Nanobody design against a PEGA domain-containing protein

The target was a PEGA domain-containing protein from Alcaligenaceae, possibly a single domain of it: MAPQEEAPKPKPVPVLVRLDIRPWGEVWINGVARGISPPVKELRLIPGKYQVLLRNADLPPYRATLEVKPGKPAVISHAFQ

The starting nanobody, numbered sequentially along its chain, was: EVQLVESGGGLVQPGGSLRLSCAASGRTSGITLMAWFRQAPGQEREFVAGILLAAGRKLYADSVRGRFTNSRDNSKNTLYLQMNSLRAEDTAVYYCAASVVSEDEQNKPFRFPWYWGQGTLVTVSS

Nothing was measured, and all structures and effects on binding are a model's predictions.

Trial 1. L33F+L52V was predicted to be severely deleterious relative to the starting design. Binder L33, in CDR1, had rested against target I36, and binder L52, in CDR2, against R34 and G35 of the same strand. The variant could not be placed reliably on the target. A bulkier ring at 33 or a shorter branch at 52 may have spoiled the fit, and the pair was dropped.

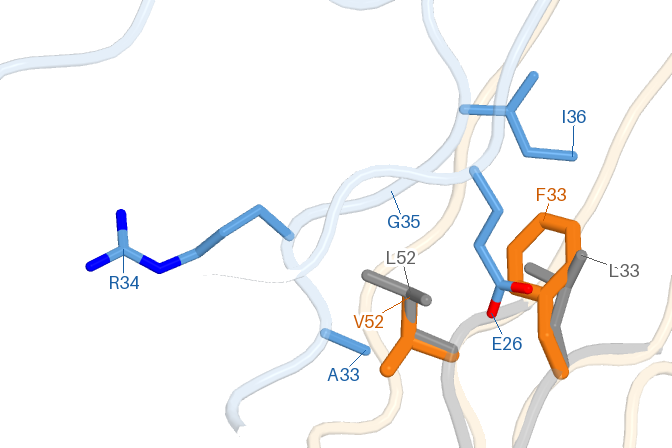
L33F+L52V overlaid on the earlier pose near target E26, A33, R34, G35 and I36, with old side chains gray, new ones orange and target residues blue. Dashes in these pictures mark polar contacts in a single prediction; the text counts only contacts that most of the models share.

Trial 2. With T32V+F110D, predicted affinity rose, and this became the best design so far. In CDR1, binder V32 lay against target W28 just as threonine had. Valine has a methyl in place of threonine's hydroxyl, which plausibly suits an aromatic neighbor. Binder position 110, in CDR3, made no lasting contact as either phenylalanine or aspartate. Neither replacement was tested alone, so the credit cannot be divided.

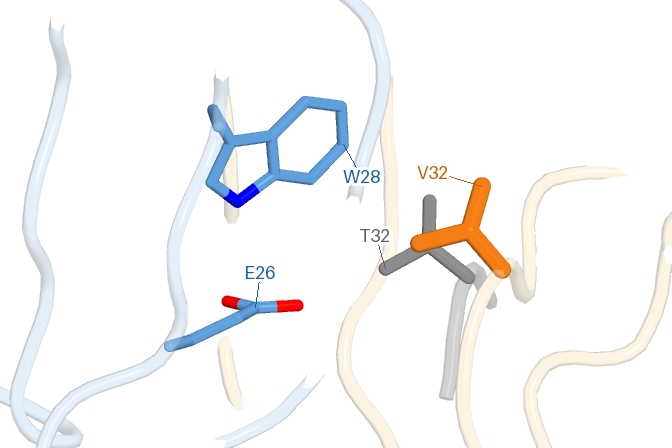
T32V with target E26 and W28.

Trial 3. R57T+W114Y was predicted to bind more weakly than the best design so far and was not kept. Binder R57, in CDR2, had only grazed target R34 and V40, and threonine made no persistent contact. In CDR3, binder W114 had lain against target loop residues W24 and A57. Tyrosine kept A57 and hydrogen-bonded to target E26, which binder L33 now also touched, but it lost W24. The new polar contact may have been poor compensation for the lost aromatic one.

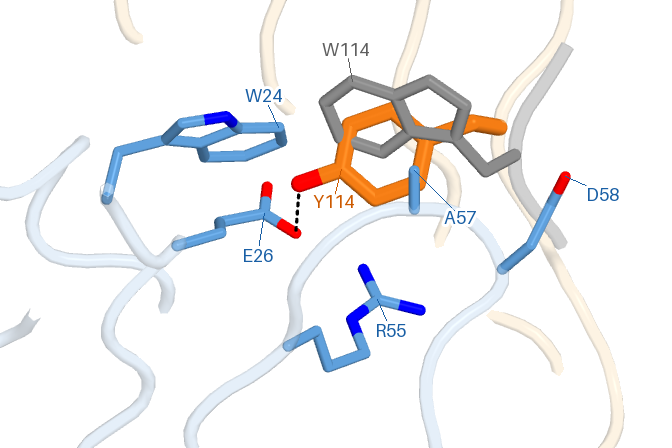
W114Y with target W24, E26, R55, A57 and D58.

Trial 4. The modelled interface deteriorated with F112L, which was discarded. Binder F112, in CDR3, had covered target W28, L53 and R55 while hydrogen-bonding to R55 through the backbone. Leucine preserved all of this except the contact with L53. The likely cost was that a smaller hydrophobic side chain covered less of the patch and offered nothing in exchange.

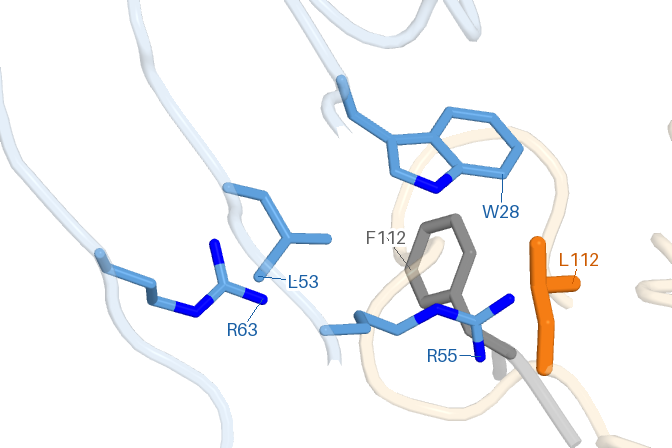
F112L with target W28, L53, R55 and R63.

Trial 5. S99Y+W114I was predicted to be highly damaging and was set aside. Binder S99, in CDR3, had donated a hydrogen bond to target E26, while binder W114 met target W24 and A57. No dependable complex emerged for the variant. Tyrosine carries its hydroxyl much farther out than serine, and isoleucine lacks tryptophan's broad face, so either could have disrupted the site.

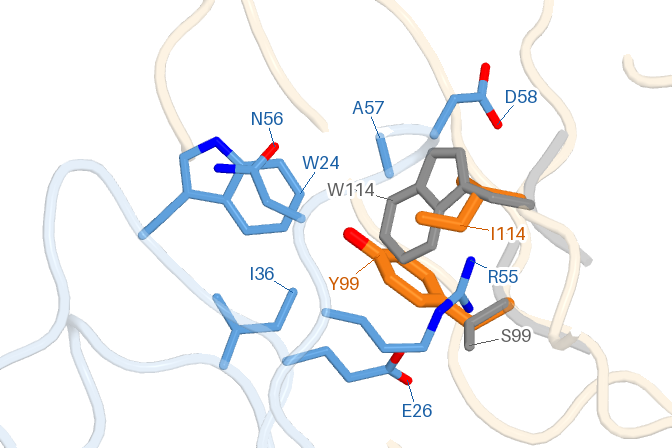
S99Y+W114I overlaid on the earlier pose near target W24, E26, I36, R55, N56, A57 and D58.

Trial 6. Predicted affinity fell sharply with L52F, and leucine was retained. Binder L52 had fitted against target A33, R34 and G35, whereas the phenylalanine variant had no trustworthy docking arrangement. Alanine and glycine let a partner come close to a strand's backbone, and a larger, rigid ring may not have fitted that shallow surface.

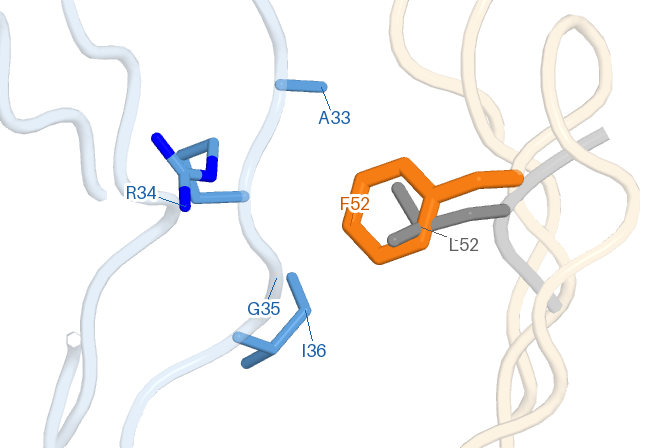
L52F with target A33, R34, G35 and I36.

Trial 7. L52V+F112H+W114V was predicted to be strongly deleterious and was rejected. The replacements shrank the binder side chains facing target A33 to G35, the W28, L53 and R55 patch, and the W24 and A57 pair, respectively. The model could no longer settle on a binding mode. Losing so much hydrophobic surface at once is a plausible cause, though no single replacement can be blamed.

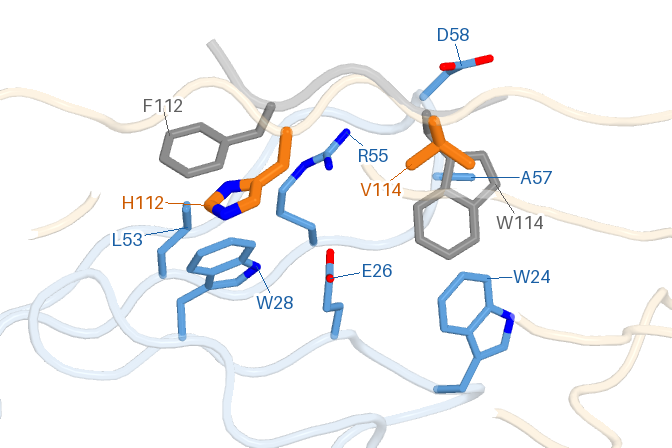
F112H+W114V overlaid on the earlier pose near target W24, E26, W28, L53, R55, A57 and D58.

Trial 8. L52Q was predicted to bind far more weakly and was not carried forward. Binder L52's contacts with target A33, R34 and G35 gave way to an uncertain placement of the whole nanobody. Glutamine is close to leucine in size, but its amide is costly to bury without hydrogen-bond partners. Together with L52F, this suggested that the position needed both nonpolar character and a particular shape.

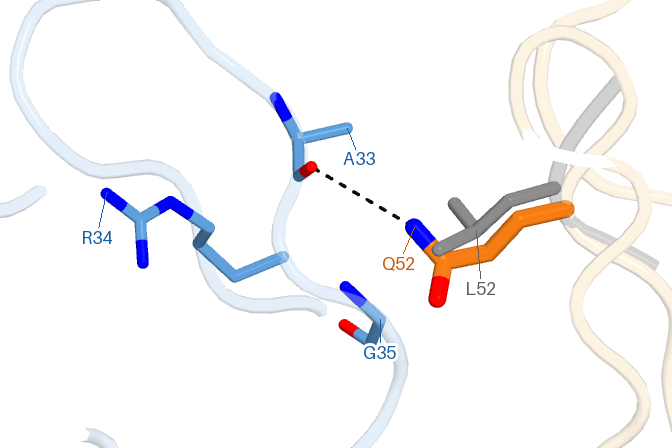
L52Q with target A33, R34 and G35.

Trial 9. R57I+S99T+F112L was predicted to be damaging, leaving the best design so far unchanged. Binder I57 lost arginine's faint contacts with target R34 and V40. Binder T99 touched target E26 without serine's hydrogen bond, and binder L112 kept only the backbone hydrogen bond to target R55. Binder D110 gained contacts with target L53 and R63, apparently too little to compensate. F112L had already been unfavorable alone, so the effects of the other replacements remained unclear.

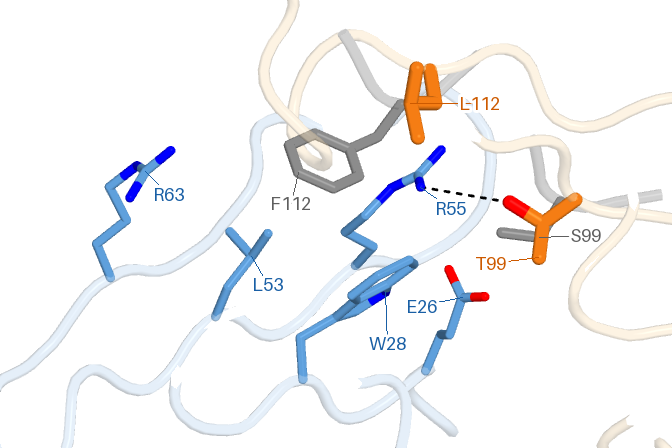
S99T+F112L with target E26, W28, L53, R55 and R63.

Trial 10. With S99N, the modelled interface deteriorated greatly, and serine stayed. Binder S99 had hydrogen-bonded to target E26, but the asparagine variant could not be positioned with confidence. Asparagine can also donate hydrogen bonds, so polarity alone was evidently insufficient. The site probably required serine's small size and short reach.

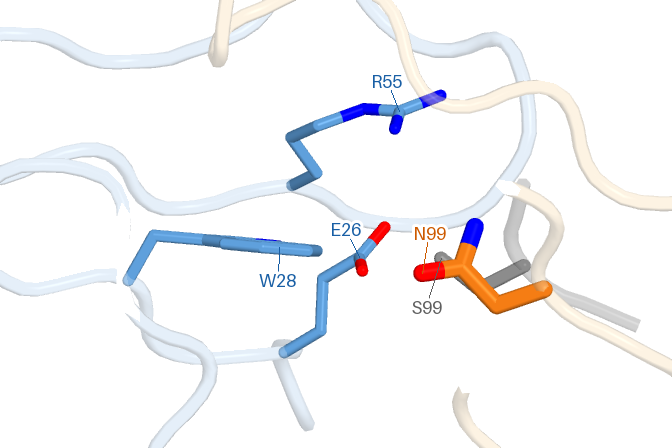
S99N with target E26, W28 and R55.

Trial 11. L33W+W114I was predicted to be very deleterious and was abandoned. Binder W33 kept leucine's contact with target I36 and also reached E26, forming a hydrogen bond. Binder I114 lost target W24 and A57 and touched R55 instead. Elsewhere, binder R45 gained a backbone hydrogen bond to target W24, and binder D110 met target L53. However, binder S99 lost its bond to target E26, and binder L52 lost target R34. The new contacts seem to have displaced more valuable ones.

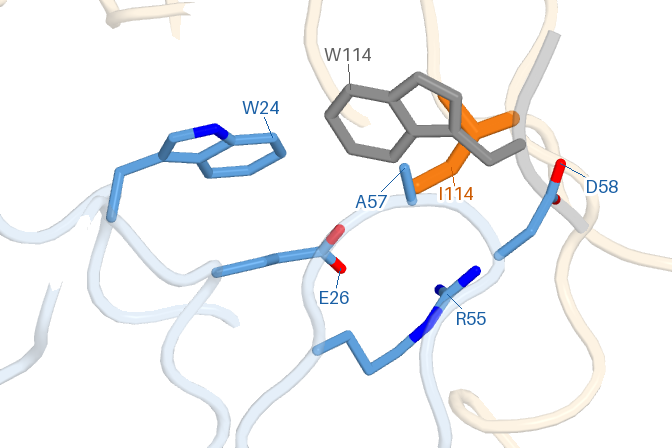
W114I with target W24, E26, R55, A57 and D58.

Trial 12. W114E caused a steep fall in predicted affinity and was discarded. Binder W114's ring had lain against target W24 and A57, and with glutamate no credible complex was found. The replacement removed a large aromatic surface and would have put negative charge near target E26 and D58. Either effect could explain the result, and this single replacement isolated the importance of position 114.

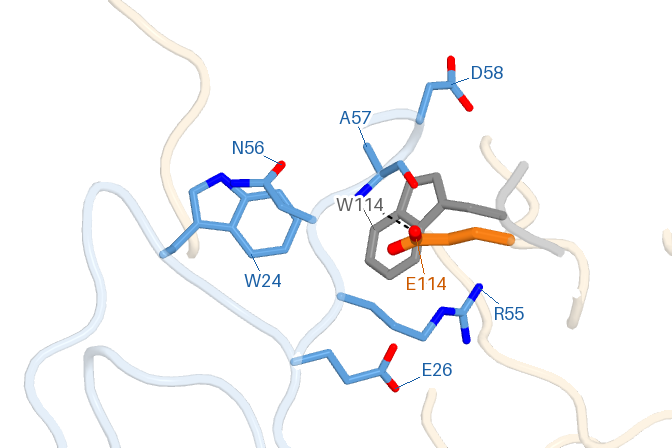
W114E with target W24, E26, R55, N56, A57 and D58.

Trial 13. L33W+L59M was predicted to bind much more weakly and was not adopted. In CDR2, binder M59 touched target G35 and V40 just as leucine had. Binder W33 spread from target I36 onto E26, A33 and G35 and hydrogen-bonded to E26, but binder L52 lost target R34 and G35. L52 had also lost contact in trial 11, which suggested that tryptophan at 33 crowded it away from the strand, although L33W was never tested alone.

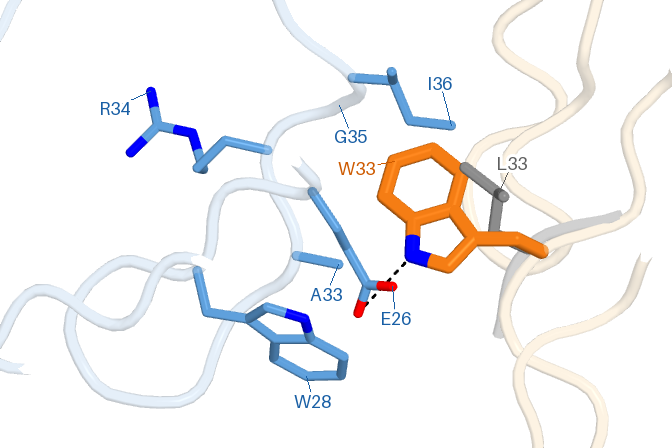
L33W with target E26, W28, A33, R34, G35 and I36.

Trial 14. F112R was predicted to be beneficial and became part of the best design so far. Binder R112 gave up phenylalanine's contacts with target W28, L53 and R55 and formed a salt bridge with the target loop residue D58. Other CDR3 residues took over: binder V100 made a backbone hydrogen bond to target R55, P113 leaned against R55, and S102 met target W28. Unlike leucine, arginine offered a long, charged side chain, and the gain may have come from the salt bridge, the rearranged loop or both.

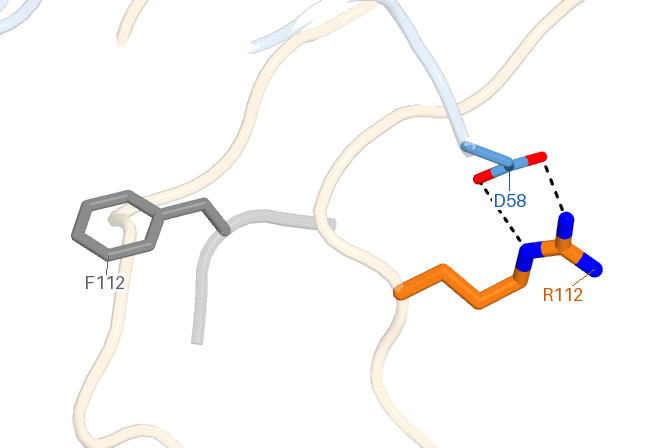
F112R with target D58, the old binder overlaid on the new pose.

Trial 15. A55T+E103Y+E105S was predicted to be severely damaging and was dropped. Binder A55, in CDR2, and E105, in CDR3, had made no sustained contact, and binder E103 had only brushed target R63. Even so, the variant had no reliable placement. The contacts do not explain so large an effect, although removing two negative charges might have mattered near the target's arginines.

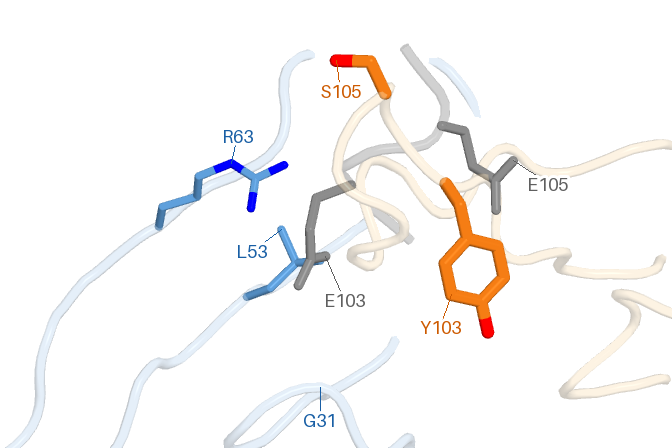
E103Y+E105S overlaid on the earlier pose near target G31, L53 and R63.

Trial 16. The modelled interface improved with R57T+V100T+V101L, and these replacements were kept. Binder T57 gave up arginine's marginal contact with target R34. In CDR3, binder T100 preserved valine's backbone hydrogen bond to target R55, while binder L101 still skimmed target W28 but no longer R55. These small differences do not explain the gain or assign it to one replacement. R57T had also appeared in trial 3, which hints that W114Y caused the loss there.

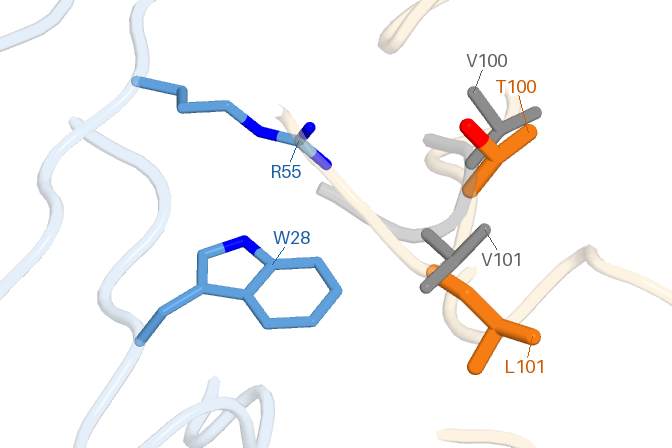
V100T+V101L with target W28 and R55.

The best design overall came from trial 16 and carried T32V+R57T+V100T+V101L+F110D+F112R. It had a confidently modelled interface and was predicted to bind far more tightly than the start.

Its sequence was: EVQLVESGGGLVQPGGSLRLSCAASGRTSGIVLMAWFRQAPGQEREFVAGILLAAGTKLYADSVRGRFTNSRDNSKNTLYLQMNSLRAEDTAVYYCAASTLSEDEQNKPDRRPWYWGQGTLVTVSS

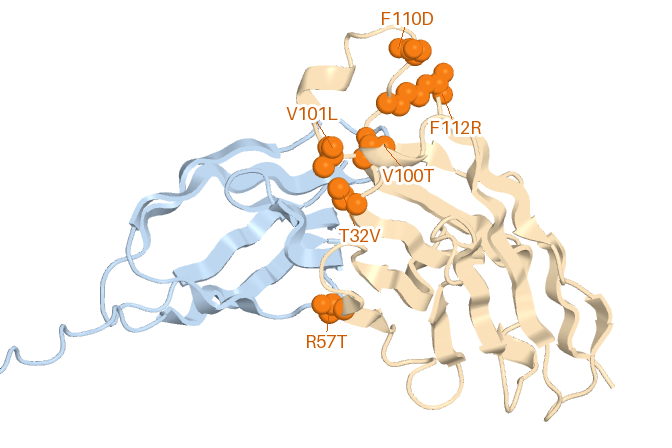
The whole final complex, with the target pale blue, the binder pale orange and side chains that differ from the start as orange spheres.

For this target, the predictions favored a closely fitted hydrophobic surface along the strand from A33 to I36. Leucines at binder positions 33, 52 and 59 covered that strand and nearby V40, while binder framework residues F37 and F47 together met target W24, I36 and P39. In CDR3, the predictions favored a large aromatic side chain, W114, against target W24 and A57, and a small hydroxyl, S99, hydrogen-bonding to target E26 and R55.

Target R55 was also held by backbone hydrogen bonds from binder T100 and P113. Binder V32 lay against target W28, binder E103 against target P61, and binder W116 against target A57. Arginine was preferred at binder 112, although its salt bridge to target D58 was not among the final model's contacts, so its benefit may lie in how CDR3 settled.

The predictions disfavored a ring or an amide at binder 52, anything larger than serine at 99, leucine at 112, and smaller or acidic side chains at 114. Aromatic residues at 33 also fared poorly, though they were tried only in combinations. Added contacts did not raise predicted affinity when those of binder L52, S99 or W114 were lost along the way.